Side-chain substitutions in a nanobody against a Geomicrobium acetyltransferase

The target is an acetyltransferase from an unclassified Geomicrobium, possibly a single domain of it. All structures and binding outcomes here are computed predictions, not measurements.

Target: MEEHQARIIAHHTDVLSVVTSLQRLDEHEWRTPVKLGGWTVAEVIAHFIPWDDFVLQKRLPYLFSQHLLPKGPEREGINSRAAERGRCIAQRDIIADFTNIRTNLLQSIQYIHETDWNRPIFIGDTELTVSAYFIGLAEHDRHHLEEIRAVVKLPNR

Starting nanobody: QVQLVESGGGLVQAGGSLRLSCAASGIDTDDVWMAWYRQDPGKQRALVARITYNHFTKYDDSVKGRFTISRDNAKNTVHLQMNSLKPEDTAVYYCNALAFFPFESYWGQGTQVTVSS

The two are predicted to dock like this:
């Protein structure tokens, strides 16, 4: 297995474990803002769902095609709708939705051939390797999980 | 509105040093990578150095050991320390910011670096 592939698979396995553990938060903790004037834990977890869905549905199937990869949906609109779902939908359902989409994403990542992890991809006029792309997505996850850890206690660091 | 503001270019003798600076504004710092690219006349921009939000770096082989990229996350700025400059380092250098959500690439105006023999 390619070194970056192994690290990215381990990352998503860890994120699934951490987010599953958030079932143990009470409503007050679940609705705690992760920073002043910012999203709550619920809203942070909820916002991953449509972004993961975009990667799973609109980017991953085209990594190995001749077509340019799409840039993505408009950030402010997708985030606003996701945060609203985080406020309105029950904790267990948000975590279940996240877990379902992220598990499908992890499964798709596992099927990327090890030699393809060094291949270039082009999103607009930007070139990066498959590995660099998934590293960037993982850094986003880690940043948000650190924000959550700052306001609630999570098991296993 | 995203803006990248570059500074620090100029004329320098071979063996000398320059420090390029770039300040990014109007962009979420959560998922921004910063980079320096160079462009030679008639060629496409080529990566010189890149630094992730978490300070992981990548360098073109031709600049390893001579150039150092660094960033200040609180100020969303990136720097390129260019030591032991050679005439072949002469180029227009561009600051780049890469956002992942959505995937967008932003560019500065470019700054000329000229290394005389």
């Amino acid at each position: 297995m390619e070194e970056h592939q192994a690290r990215i698979i381990a990352h998503h396995t860890d994120v699934l474990s951490v987010v599953t553990s958030l079932q143990r938060l009470d409503e007050h903790e679940w609705r705690t803002p992760v920073k002043l004037g910012g999203w709550t834990v619920a809203e942070v977890i909820a916002h991953f769902i449509p972004w993961d869905d975009f990667v799973l549905q609109k980017r991953l199937p085209y990594l190995f095609s001749q077509h340019l990869l799409p840039k993505g949906p408009e950030r402010e609109g997708i985030n606003s709708r996701a945060a609203e779902r985080g406020r309105c939908i029950a904790q267990r359902d948000i975590i279940a939705d996240f877990t379902n989409i992220r598990t499908n994403l992890l499964q798709s990542i596992q099927y990327i051939h090890e030699t393809d992890w060094n291949r270039p991809i082009f999103i607009g006029d930007t070139e990066l390797t498959v590995s660099a792309y998934f590293i960037g997505l993982a850094e986003h996850d880690r940043h948000h999980l650190e924000e959550i850890r700052a306001v609630v206690k999570l098991p296993n660091r | 509105q995203v803006q990248l503001v570059e500074s620090g270019g100029g004329l320098v003798q071979a063996g000398g040093s320059l420090r390029l600076s770039c300040a990014a504004s109007g962009i979420d710092t959560d998922d921004v990578w910063m980079a320096w690219y160079r462009q030679d006349p008639g060629k496409q921009r080529a990566l010189v150095a890149r630094i992730t939000y978490n300070h992981f770096t990548k360098y073109d082989d031709s600049v390893k050991g001579r150039f150092t990229i660094s960033r200040d996350n609180a100020k969303n700025t990136v720097h390129l320390q260019m030591n032991s400059l050679k005439p072949e380092d002469t180029a227009v250098y561009y600051c780049n910011a890469l956002a992942f959500f959505p995937f967008e690439s932003y560019w500065g105006q470019g700054t000329q670096v000229t290394v005389s023999s």

Residues are numbered sequentially along each chain, not by an antibody scheme. The nanobody's CDR3 lays F100, F101, P102 and F103 across a largely hydrophobic target surface that includes W51, I123, L128, Y133 and L137. From CDR1, W33 rests on the target helix carrying A132, I135 and G136, while T52 and N54 of CDR2 meet the target's E139. Binder D28 and E104 form salt bridges with target R75 and K71, respectively. Each variant is compared with its parent, the best design so far.

1. D28K+F103V removes the salt bridge to target R75 and shrinks a CDR3 side chain that packs against target K71, I123, T126, L128 and Y133. In the model, this variant looks neither better nor worse than the parent, which is kept. K28 finds no steady partner, while V103 retains I123, T126, Y133 and a backbone hydrogen bond to K71. The bridge seems dispensable, though new contacts from binder Y53 may compensate.

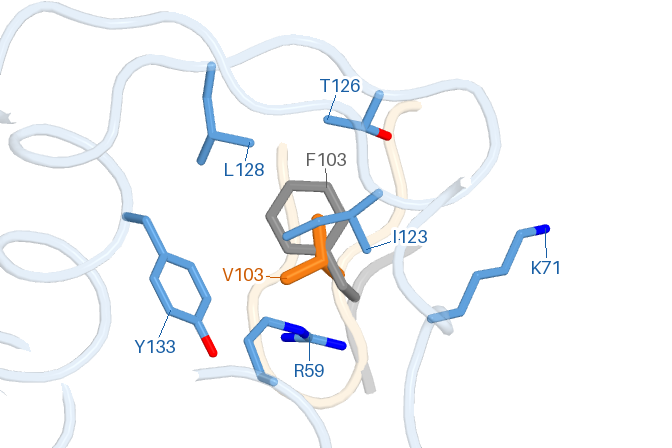
F103V is shown near target K71, I123, T126 and Y133, with the old side chain gray, the new one orange and target residues blue. Throughout, dashed lines are the polar contacts of just the one model drawn; a bond that most other predictions lack is treated as absent in the text.

2. W33F changes the CDR1 ring that covers target A132, I135 and G136 and hydrogen-bonds to E139. The prediction is better binding, and this variant becomes the parent. F33 keeps the packing without the hydrogen bond, and the backbones of binder Y53 and N54 now bond to E139. The smaller ring probably covers the helix adequately while letting CDR2 engage the glutamate.

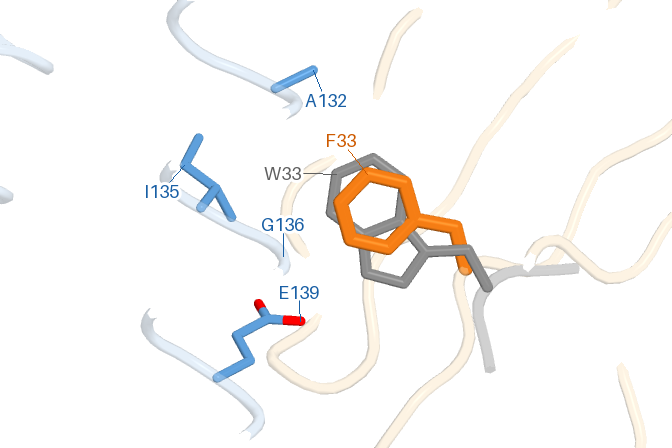
W33F is shown with target A132, I135, G136 and E139.

3. P102T replaces the CDR3 proline that sits against target W51, G72 and R75. Predicted affinity falls sharply, so the parent stays. T102 only grazes K71 and G72, and binder F33 loses A132 and I135. In this version of the loop, threonine apparently cannot hold the position that proline does.

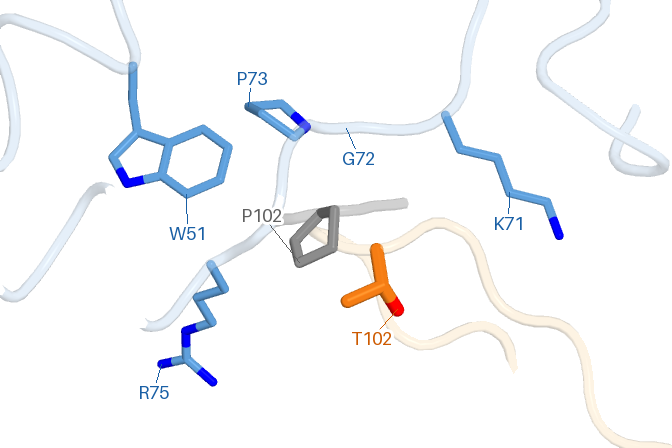
P102T is shown with target W51, K71, G72 and R75.

4. Y53S+N54G+P102T combines the same proline substitution with changes to the CDR2 residues whose backbones bond to target E139. The combination is predicted to impair binding and is set aside. S53 and G54 both hydrogen-bond to E139, and T102 makes a backbone bond to target G72. That bond may explain the milder loss than with P102T alone, but the packing on W51 is still missing.

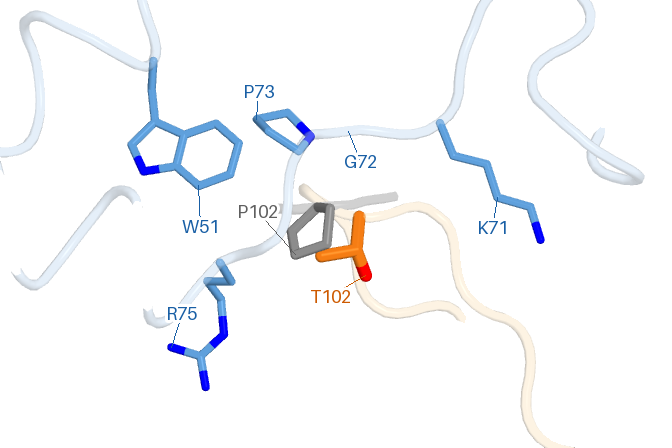
P102T is shown beside target W51, G72, P73 and R75.

5. N54S+L98N alters the CDR2 asparagine lying against target E139 and the CDR3 leucine lying against T126. The variant looks like a much worse binder in the model and is dropped. S54 keeps only its backbone bond, and N98 scarcely reaches T126. Both substitutions give up packing, so either could be responsible.

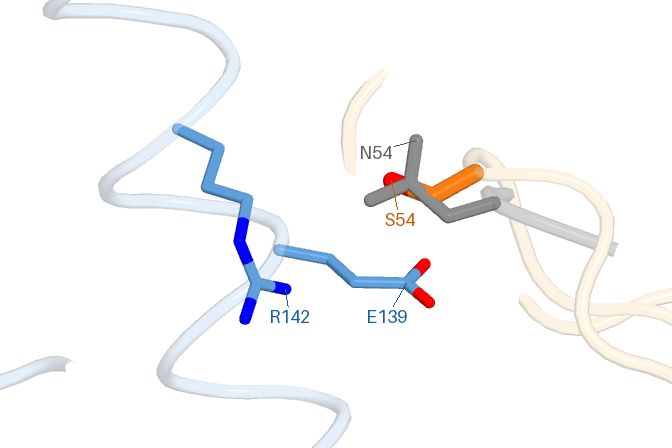
N54S is shown with target E139 and R142.

6. F56Y adds a hydroxyl to a CDR2 ring that only brushes target I135 and E139. The likely result is no change in binding, and the parent stands. Y56 merely skims E139, suggesting that the hydroxyl has little to act on at this edge of the interface.

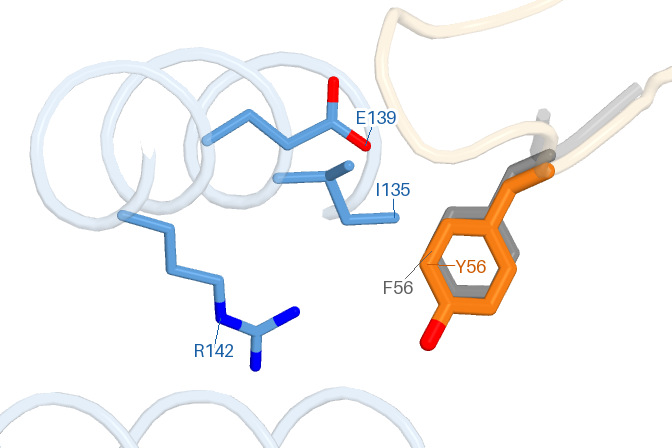
F56Y is shown with target I135, E139 and R142.

7. F33M+N54T+F103L changes the ring on the target's A132–G136 stretch, the asparagine at E139, and the ring on K71, I123, T126 and L128. With these substitutions, computed affinity drops steeply, and the parent is retained. T54 gains contacts, but M33 hardly meets the helix, L103 shifts toward target R59, and binder E104 loses its salt bridge. Since a smaller residue at 103 is tolerated in variant 1, losing the flat ring at 33 is a plausible, unproven cause.

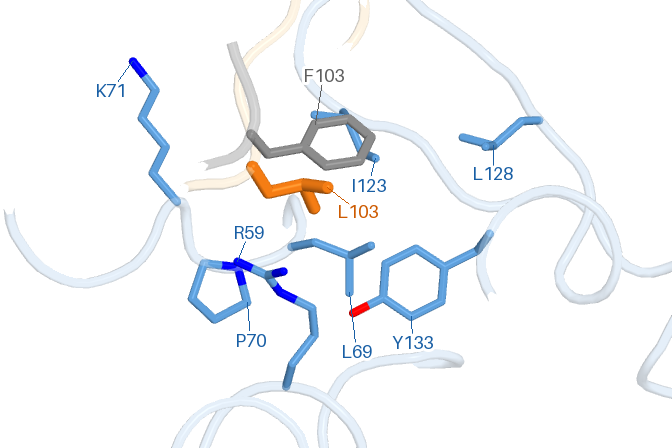
F103L is shown with target R59, K71, I123 and Y133.

8. D30Y+F101L replaces a CDR1 aspartate against target H143 and a CDR3 ring against W51, L137 and H140. The pair is predicted to improve binding and gives the new parent. Y30 spreads across target H140, H143 and H144, while L101 preserves the old packing and adds a backbone bond to R75. An aromatic ring plausibly suits the histidine cluster, and leucine seems large enough at 101, but their contributions cannot be separated.

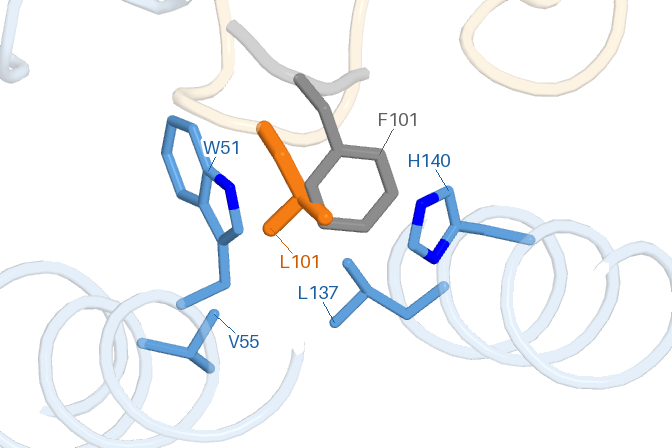
F101L is shown with target W51, V55, L137 and H140.

9. F56Y is tested on the new parent, where F56 has only a glancing contact with target E139. The modelled variant looks no better and no worse, so it is not adopted. Y56 makes the same faint contact, again suggesting an idle hydroxyl.

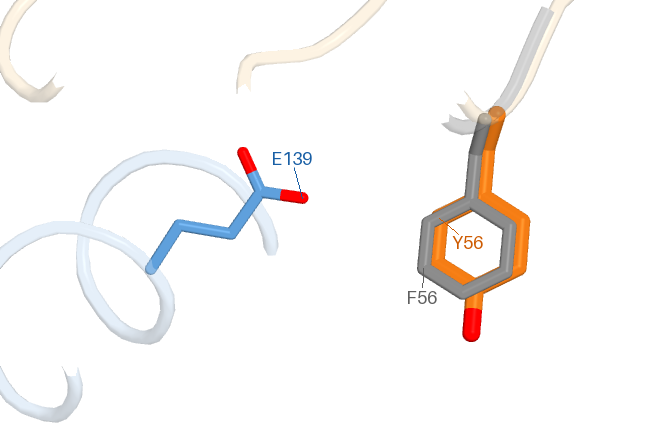
F56Y is shown beside target E139.

10. N54R+F100E puts charges in place of the asparagine bonded to target E139 and the ring covering L128, Y133 and G136. The forecast is much worse binding, and the parent stays. R54 reaches target E146 for a salt bridge, but loses the E139 hydrogen bonds and approaches the like-charged R142. E100 packs only on G136. Repulsion at 54 and a carboxylate on a hydrophobic surface at 100 could both be costly.

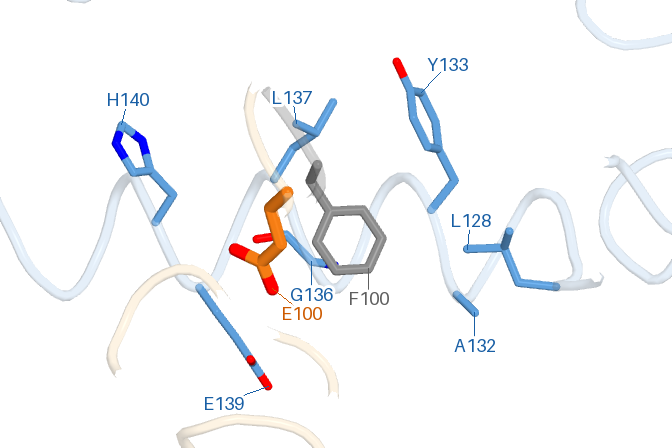
F100E is shown with target L128, Y133, G136 and L137.

11. A99D+F100V+P102T reworks CDR3. In the parent, A99 grazes target R75, F100 covers L128, Y133 and G136, and P102 packs on target W51, F54 and G72, with a backbone bond to R59. Predicted affinity rises, and this variant becomes the parent. The binder shifts its pose: D99 forms a salt bridge with R75, V100 sits on G136, and T102 packs on W51, G72 and R75 while bonding to the G72 backbone. Threonine now makes the packing it lacks in variants 3 and 4, so its value probably depends on its neighbours.

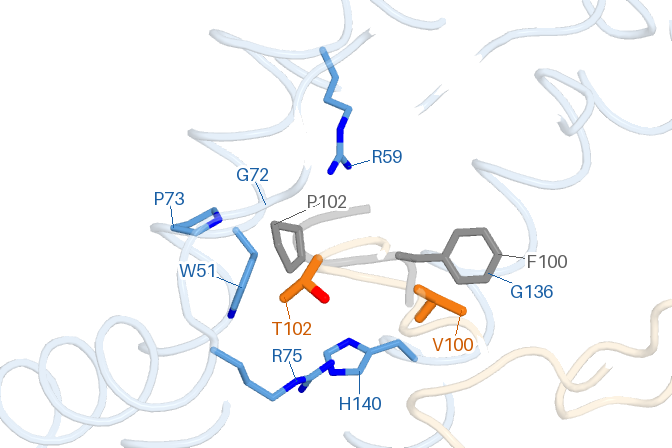
P102T and F100V are shown with target W51, G72, R75 and G136.

12. R50A+F103K removes a CDR2 hydrogen bond to the backbone of target E127 and replaces the ring on I123, T126, L128 and Y133. The pair is predicted to impair binding severely and is discarded. A50 has no stable contact, K103 turns toward target L69 and K71, and the pose shifts, taking binder F33 off A132 and G136. Lysine probably suits the hydrophobic patch poorly, though the lost arginine may also matter.

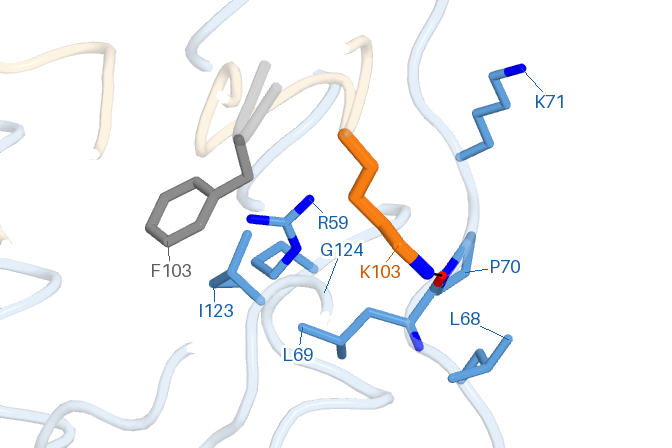
F103K is shown with target L69, P70, K71 and I123.

13. H55G+F56Y changes a CDR2 histidine with no steady contact and the ring that now packs on target I135. The variant looks equivalent to the parent in predicted binding and is not carried forward. G55 brushes E139, and Y56 adds target H4, while binder F33 loses A132. These small changes may offset each other.

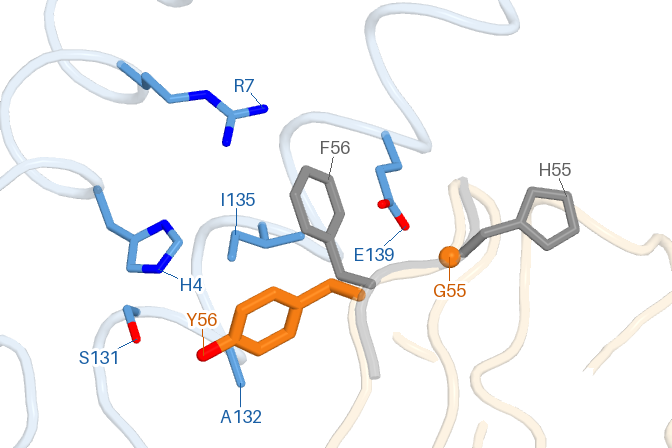
F56Y and H55G are shown with target H4, I135 and E139.

14. D99E+V100L lengthens the CDR3 side chains facing target R75 and G136. Much weaker binding is expected, and the parent stands. Both contacts survive, but binder T102 loses its packing on G72 and Y53 its packing on E139. The contacts explain little of so large a drop, though longer side chains may fit the shifted loop poorly.

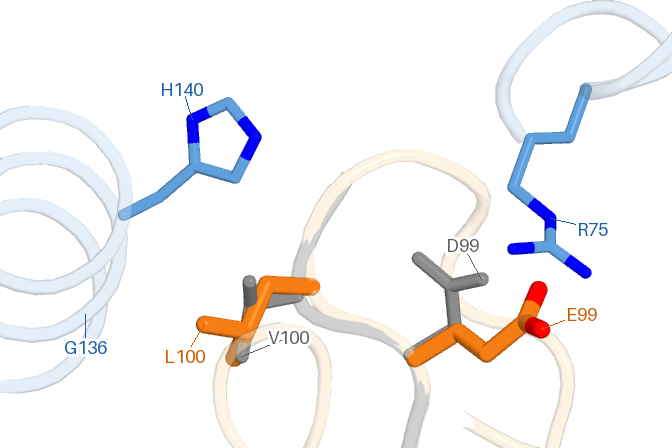
V100L and D99E are shown with target R75, G136 and H140.

15. L98I exchanges the leucine against target T126 for its isomer. Predicted affinity stays about where it was, and leucine is kept. I98 also packs on T126, suggesting that either hydrophobic shape serves.

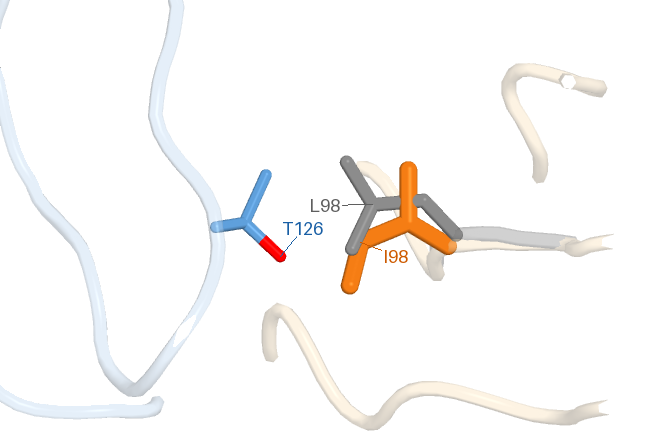
L98I is shown beside target T126.

16. Y53H+S105Q replaces the CDR2 tyrosine that packs on and backbone-bonds to target E139, and a CDR3 serine that only skims T126. The pair is predicted to weaken binding greatly and is dropped. Q105 gains a hydrogen bond to T126, but H53 no longer packs on E139 and binder N54 loses its backbone bond there. A looser hold on this glutamate is a possible cause, although neither substitution is tested alone.

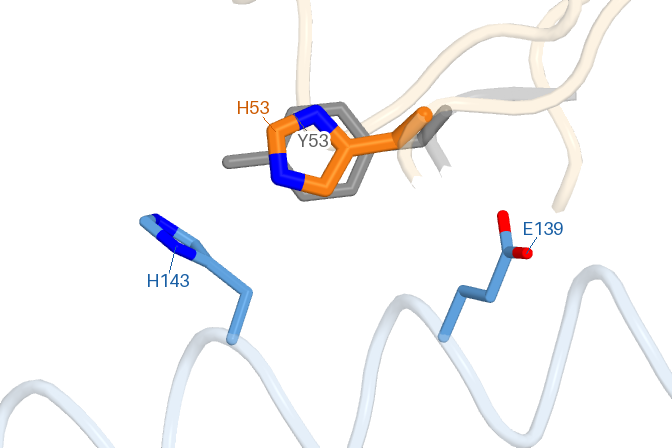
Y53H is shown with target E139 and H143.

The best design is variant 11, which carries D30Y+W33F+A99D+F100V+F101L+P102T. It is predicted to bind far better than the starting nanobody, and its interface is modelled with confidence.

Final nanobody: QVQLVESGGGLVQAGGSLRLSCAASGIDTYDVFMAWYRQDPGKQRALVARITYNHFTKYDDSVKGRFTISRDNAKNTVHLQMNSLKPEDTAVYYCNALDVLTFESYWGQGTQVTVSS

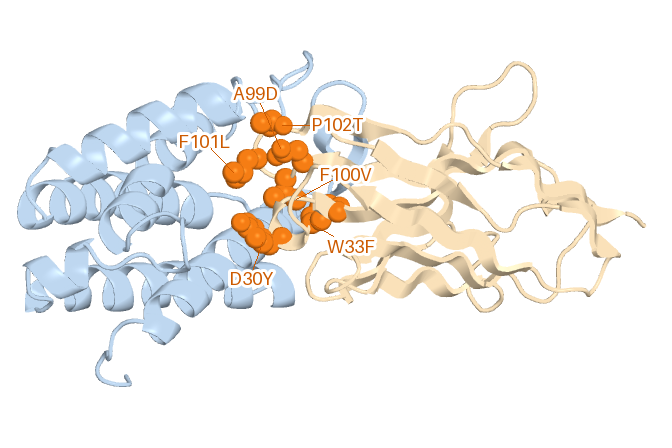
The final complex is shown with the target pale blue, the binder pale orange and the side chains that differ from the start as orange spheres.

Against this target, the predictions favor a CDR3 that pairs hydrophobic packing with opposite charges at its margins. Binder L101 and T102 cover target W51, F103 covers the I123–Y133 patch, and leucine or isoleucine at 98 meets T126. Binder D31 and D99 pair with target R75, and E104 with K71. In CDR1, the favored residues are aromatic: phenylalanine at 33 over target A132 and G136, and tyrosine at 30 against H143. In CDR2, T52, Y53 and N54 surround target E139, and R50 bonds to the E127 backbone, while positions 55 and 56 appear tolerant.

The predictions disfavor charges at binder positions 100 and 103, longer side chains at 99 and 100 together, and the replacements tried at 53 and 54, though all of this evidence comes from combined substitutions. Threonine at 102 is favored only as part of the reworked loop with D99 and V100.